# Shaping a minibinder against a bacterial hydrolase domain

A tryptophan sits in a loop near the start of the target chain, offering a broad aromatic ring beside a patch of strands. The target is a 3-keto-disaccharide hydrolase domain-containing protein from an Anaerolineae bacterium, possibly just one domain of it, and the binder is a 92-residue minibinder. All structures and binding effects here are computed, not measured.

Target sequence: MPKWYALSPCLGEEDFTDFVLEVDATQVAGPDHNLYGVMIRYYDATKDYCFGVPGDGNYTLVYDNLDVDEPTTKLIHWKYSSAIKTGANTNHIKVVAIGNKIELYVNDEFLETIQDDRVSSGTVGFIVSTSDKGGSHIRFDNVMVTAPE

Starting binder: MKIKKLKLNLTIPIILGRDENGDPIIIVKFSDDDEPIIIDPEDLKFLEEIKKETGKPAEFKVGNYVVAVRLPEKDDDEINNIIKVIPLEFEE

A model of the two together, with the target as the first chain:
Amino acid sequence: MPKWYALSPCLGEEDFTDFVLEVDATQVAGPDHNLYGVMIRYYDATKDYCFGVPGDGNYTLVYDNLDVDEPTTKLIHWKYSSAIKTGANTNHIKVVAIGNKIELYVNDEFLETIQDDRVSSGTVGFIVSTSDKGGSHIRFDNVMVTAPE
Amino acid sequence: MKIKKLKLNLTIPIILGRDENGDPIIIVKFSDDDEPIIIDPEDLKFLEEIKKETGKPAEFKVGNYVVAVRLPEKDDDEINNIIKVIPLEFEE
Repeated sequence: MPKWYALSPCLGEEDFTDFVLEVDATQVAGPDHNLYGVMIRYYDATKDYCFGVPGDGNYTLVYDNLDVDEPTTKLIHWKYSSAIKTGANTNHIKVVAIGNKIELYVNDEFLETIQDDRVSSGTVGFIVSTSDKGGSHIRFDNVMVTAPE
Repeated sequence: MKIKKLKLNLTIPIILGRDENGDPIIIVKFSDDDEPIIIDPEDLKFLEEIKKETGKPAEFKVGNYVVAVRLPEKDDDEINNIIKVIPLEFEE
């Protein structure tokens, strides 16, 4: 048995529907192409939307549903934005979710809007990934969740 | 909705270390004051069995966070090792 047993239902305290999520994210270490970013509408441990903003100036938005054989749907395939600071700089990440509409911002610049109706509520969280080279170290600070106007 | 705030430091050292069978090892540390969490190949195998048994990925409670781990499927394109961190508590 592993040294910790998973709590299958994550009983997170928050369940957001419409919201503005903001966070300052800094790549302290690791390769610039490793994904990091925010998750929204994390639902039932199986479903979420992930907005990735790695240190190479690209961003992505994916929907994950781990209940199906092909869990990842790329809503935005990797796209460059000059608004994203590269390397060890801090990026201010903002997501506005209202109904099916997901609006993405970095450093106060609008990037893109996507509409998707697969998940309407859940909590927020953070994501860090890396290739097999490892070494990612991401700092998330000043997280705020507020009502949209 | 009230304003909610959270501050955290997240360190995810994913080492290019696989054992002799090619199985990954994951080390997670959420702050400088916390002990690192080592997820070894036996742990990862157990997580896969829990997912098969329950139909949901395994989640771990670590202090005030929930952690979920997703490993790449064989023959997947560019999916990397993924650590998801869900805070359990916000300030108001």

That tryptophan is target W4, touched at first by binder I37, I39 and F60. The binder also pairs its backbone with target strands around F126 to T130 and V143 to V145. Each step applies swaps, always in the binder, to the running best.

1. Does the binder bind the target better with L10S/V85I? Prediction: no, about the same. The small, polar loop serine gives up most of leucine's contact with target F140. Strand residue I85 keeps its backbone hydrogen bond to target F126 and adds packing there, so loss and gain may cancel.

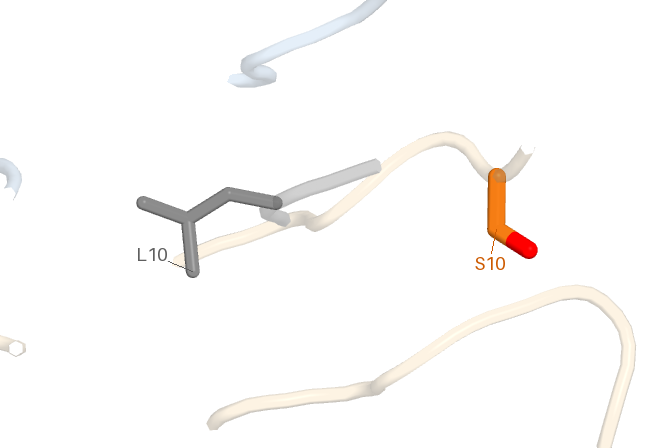
L10S, with the old binder laid onto the new pose and no target residue near enough to draw; close-ups show old side chains in gray, new ones in orange and target residues in blue. Throughout, dashed lines are the polar contacts of just the one model drawn; a bond that most other predictions lack is treated as absent in the text.

2. Does the L16I/K56R/V66I variant still hold onto the target as well as before? Prediction: yes, about as well. Strand position 16 loses target K133, and loop position 56 loses its salt bridge to target D44 despite staying positive. Strand residue I66 reaches target C10, perhaps compensating.

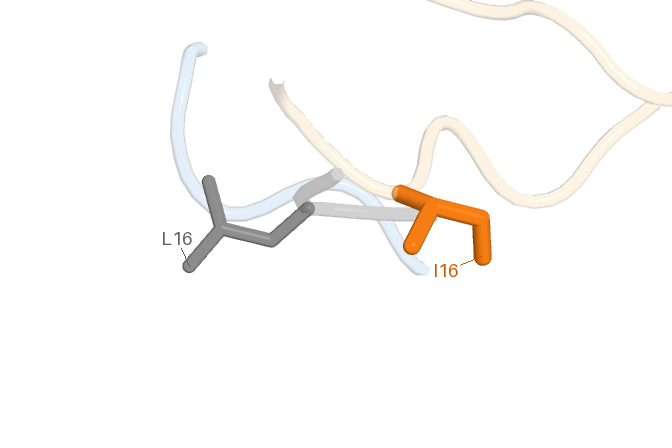
L16I, with the old binder laid onto the new pose and no target residue near enough to draw.

3. How would you describe the impact of K5I/L6M/L88M on binding? Prediction: negative, most likely. Of these loop swaps, M6 preserves the contacts with target V143 and position 88 stays marginal. The clearest loss is at target M144, which lysine's long chain lies against but the shorter, branched isoleucine only grazes.

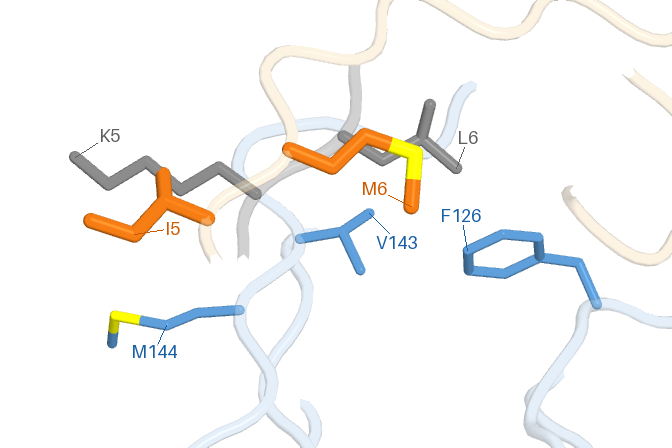
L6M and K5I beside target F126, V143 and M144.

4. Does F46E/N81Y improve binding? Prediction: yes, and this becomes the running best. Helix position 46 leaves target M1, P2 and Y5 for W4, which binder L47 and I50 now also touch. Strand residue Y81 keeps its backbone pairing with target T130 and adds packing and further hydrogen bonding there. Either the shifted helix or the larger aromatic side chain could be responsible.

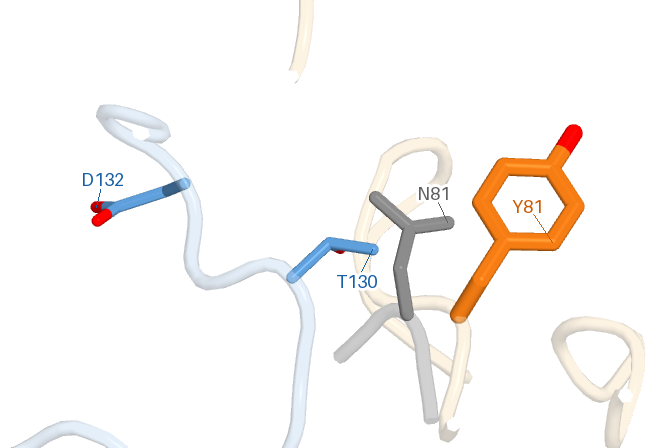
N81Y beside target T130 and D132.

5. Does the K51R/V85A variant hold on as well as before? Prediction: no, less well. Helix position 51 loses only a faint touch on target L66. A85 keeps the backbone bond to target F126, but alanine favors strands less than valine and may support that pairing poorly. Binder V69 also slips off target W4.

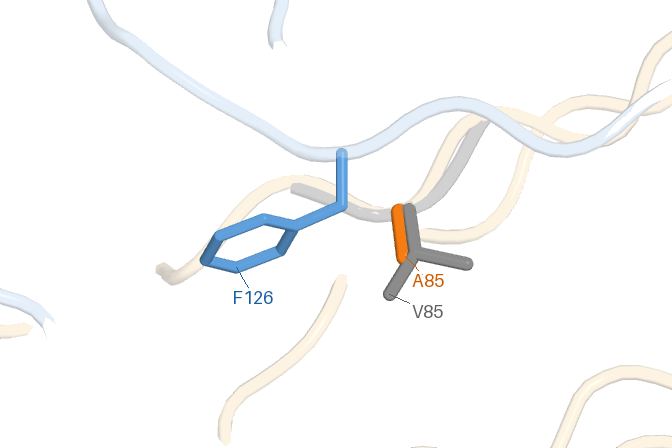
V85A beside target F126.

6. What is the impact of N9Q/L16S/L47W? Prediction: negative, most likely. Serine 16 trades packing against target T130 for a hydrogen bond to the backbone of target G135, possibly a poor exchange. Loop position 9 remains peripheral. The bulky W47 still meets target W4, but binder V69 no longer does.

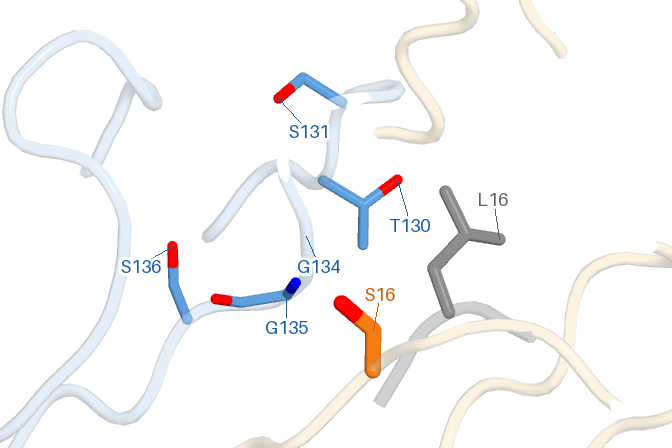
L16S beside target T130, S131, G134, G135 and S136.

7. Does the binder bind better with I50L/V85K? Prediction: no, far worse. No reliable bound arrangement emerges, so there are no new contacts to compare. Previously, binder I50 touched target W4 and V85 paired with target F126. A charge beside that aromatic ring is a plausible culprit, though the helix swap may contribute.

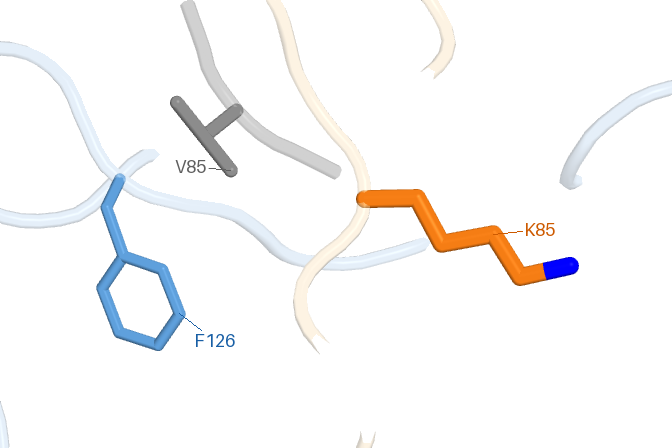
V85K beside target F126, with the variant laid onto the earlier design's pose.

8. Does the L47P/F60Q variant keep its hold? Prediction: no, it holds on less well. Both positions still touch target W4, while binder R70 loses contacts with target D64 and T72. Proline lacks the backbone NH that a helix uses, so distortion at position 47 is a reasonable suspicion.

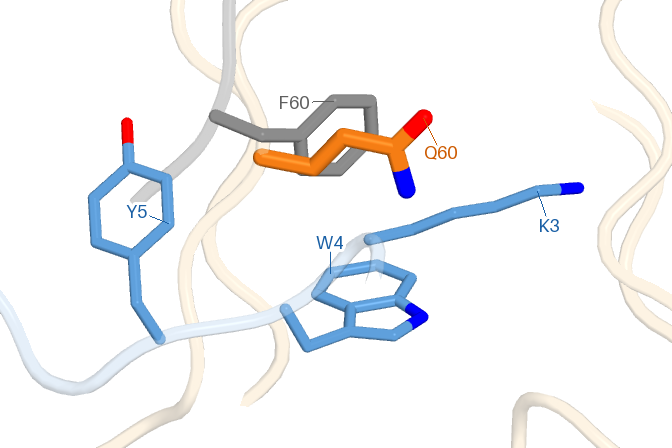
F60Q beside target K3, W4 and Y5.

9. How does T54D/E73A affect binding? Prediction: negatively, most likely. Helix position 54 has no lasting target contact either way. Loop residue E73 touched target P71 and hydrogen-bonded to T72, and alanine's short, nonpolar side chain does neither. That may explain the drop, along with binder Y81 losing some hydrogen bonding to target T130.

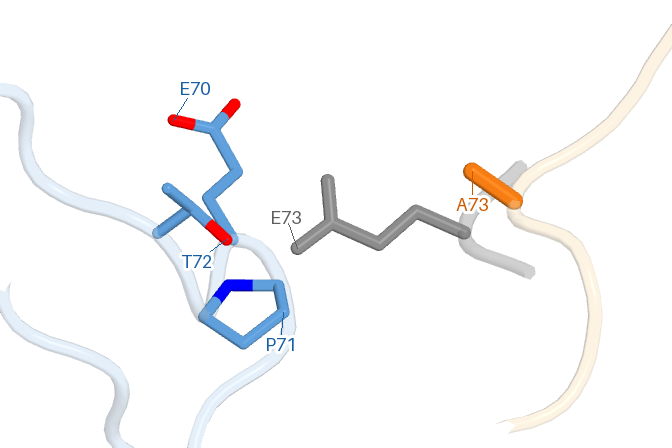
E73A beside target E70, P71 and T72.

10. Is binding better with P13E/F60Q? Prediction: yes, and both swaps carry forward. Strand residue P13 simply rested against target H137, whereas glutamate hydrogen-bonds to it and reaches R139, a positive neighbor suited to an acid. Removing proline may also help the strand. Q60 keeps target W4 and adds K3, and its presence here suggests that L47P was the trouble in step 8.

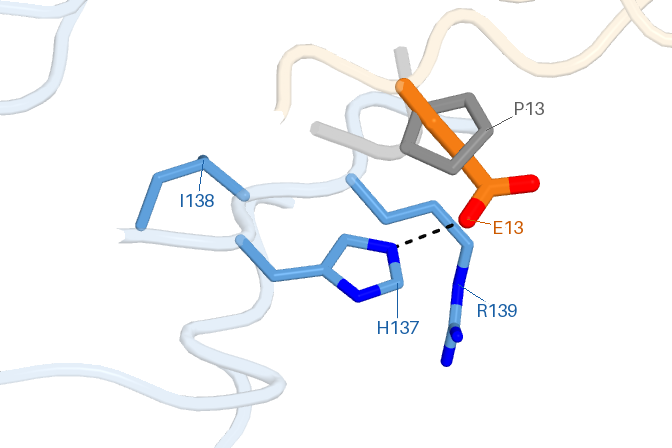
P13E beside target H137, I138 and R139, with the old binder laid onto the new pose.

11. Does the L10P/L16I/E78D variant hold on as well as before? Prediction: yes, even better, making it the running best. I16 keeps its backbone bond to target S136 and its contact with T130, exchanging D132 for the hydrophobic V128. Loop residue D78 now meets the oppositely charged target K133, while P10 stays marginal. L16I brought no gain in step 2, so any benefit seems to depend on its surroundings.

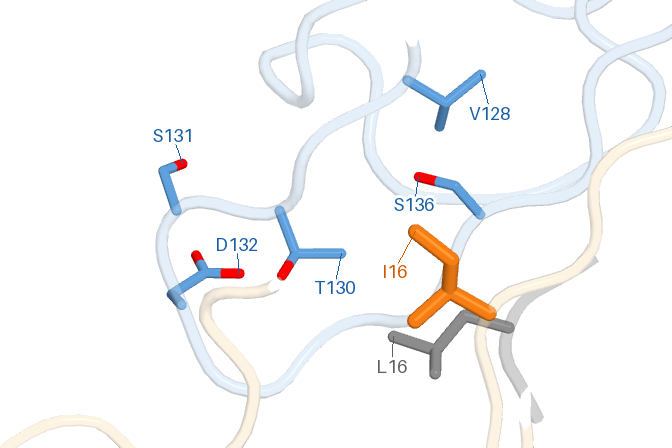
L16I beside target V128, T130, S131, D132 and S136.

12. How would you describe the impact of M1L/I14G? Prediction: negative, most likely. At the binder's tip, L1 gains target A147. Glycine 14 keeps the strand's backbone bond to target I138 but has no side chain to cover V128 and F140. Lost hydrophobic packing and a floppier strand probably outweigh the gain.

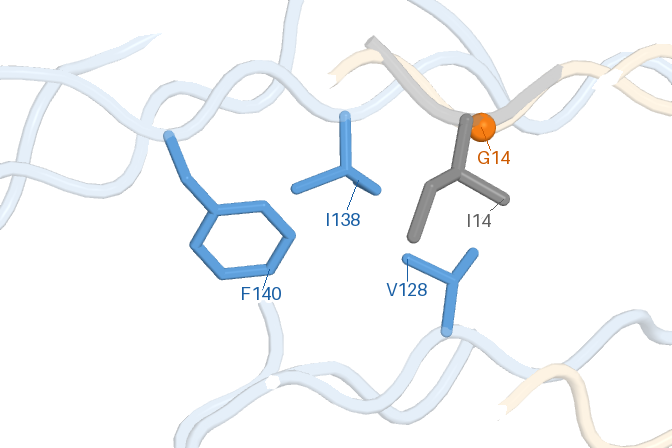
I14G beside target V128, I138 and F140.

13. Does the binder bind better with M1H/I14V? Prediction: no, about the same. H1 adds a hydrogen bond to target E149. Valine 14 loses target F140 but retains V128 and the backbone bond to I138. Set against glycine, this suggests that a branched side chain reaching target V128 is enough.

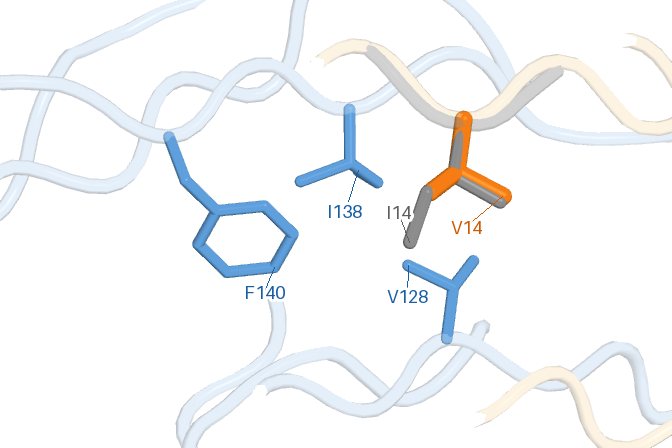
I14V beside target V128, I138 and F140.

14. Does the I3E/R18F/L47V variant still hold on as well? Prediction: yes, about as well. Strand position 3 loses target T146, while strand residue F18 finds target K133 and G135 where arginine had no steady partner. V47 still touches target W4. These changes may offset one another.

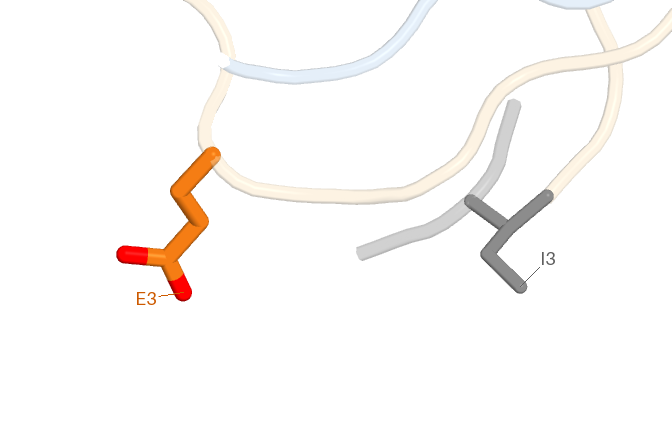
I3E, with the old binder laid onto the new pose and no target residue near enough to draw.

15. What does N80L/F90K do to binding? Prediction: a large negative effect, most likely. Loop residue F90 lay among target E14, F16, V124 and V145 and hydrogen-bonded to E14 through the backbone. Lysine loses all of this, as might be expected of a charge in a mostly hydrophobic patch. Strand residue L80 still bonds to target T130, although binder I79 and Y81 lose hydrogen bonding there.

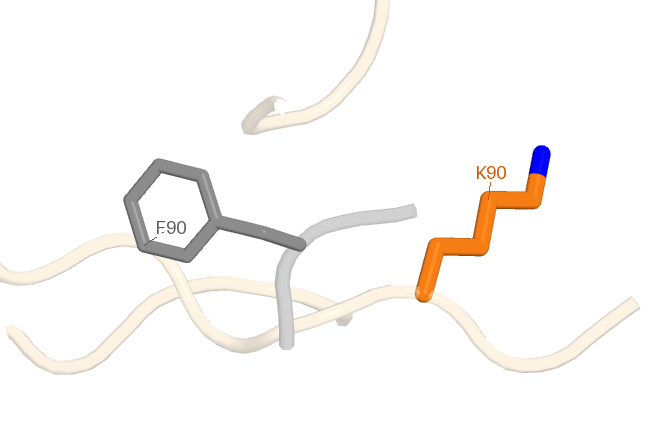
F90K, with the old binder laid onto the new pose and no target residue near enough to draw.

16. Does N9K/N80S improve binding? Prediction: no, it stays about the same. Position 9 makes no steady contact before or after. Serine 80 loses the backbone hydrogen bond to target T130 and only brushes that region. This tolerance points toward F90K as the main problem in step 15, without proving it.

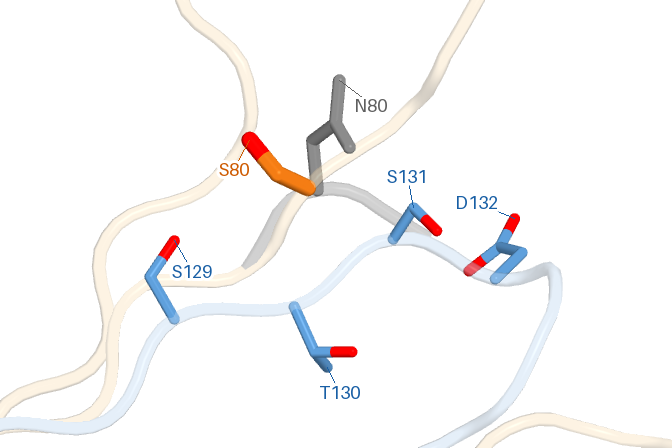
N80S beside target S129, T130, S131 and D132.

17. Does the I3E/L8N/V66I variant keep its hold? Prediction: yes, and it holds even better, so these swaps are kept. Position 3 moves from target T146 to M144, loop position 8 stays out of contact, and I66 grazes target Y5, to which binder E59 gains a hydrogen bond. These modest changes do not clearly explain the gain, and I3E and V66I each appeared earlier without one.

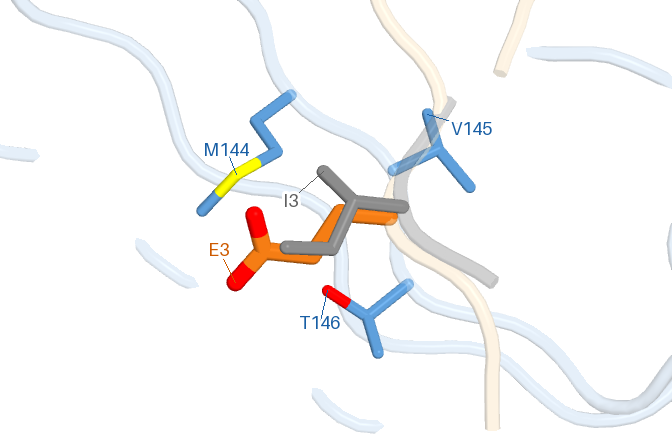
I3E beside target M144, V145 and T146.

The overall best design comes from step 17 and carries I3E/L8N/L10P/P13E/L16I/F46E/F60Q/V66I/E78D/N81Y. It is predicted to bind far better than the start, with a confidently modelled interface.

Final binder: MKEKKLKNNPTIEIIIGRDENGDPIIIVKFSDDDEPIIIDPEDLKELEEIKKETGKPAEQKVGNYIVAVRLPEKDDDDINYIIKVIPLEFEE

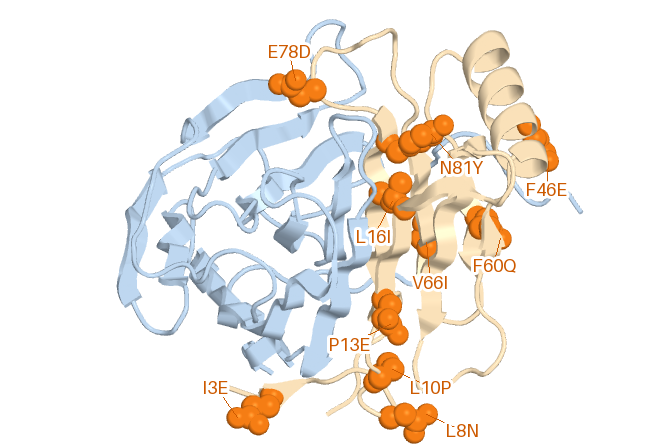
The final complex, with the target in pale blue, the binder in pale orange and side chains that differ from the start as orange spheres.

So what does this target want? The predictions favor backbone pairing along its strands: binder 12 to 16 against target F140 to S136, binder 81 to 85 against target T130 to F126, and binder 2 to 4 against target A147 to V145. Branched hydrophobic side chains suit binder positions 14, 16 and 85, while phenylalanine at 90 covers target F16, V124 and V145.

They also favor surrounding target W4 with binder I39, L47, I50 and V69, with E46 and Q60 alongside. Binder E13 suits target H137 and R139, Y81 sits at target T130, and binder R70 and K84 form salt bridges with target D64 and D48, respectively.

The predictions argue against lysine at binder 85 or 90, glycine at 14, proline at 47, and trimming 16, 73 or 85 to a very small side chain. Since every swap came with companions, each of these preferences remains an inference.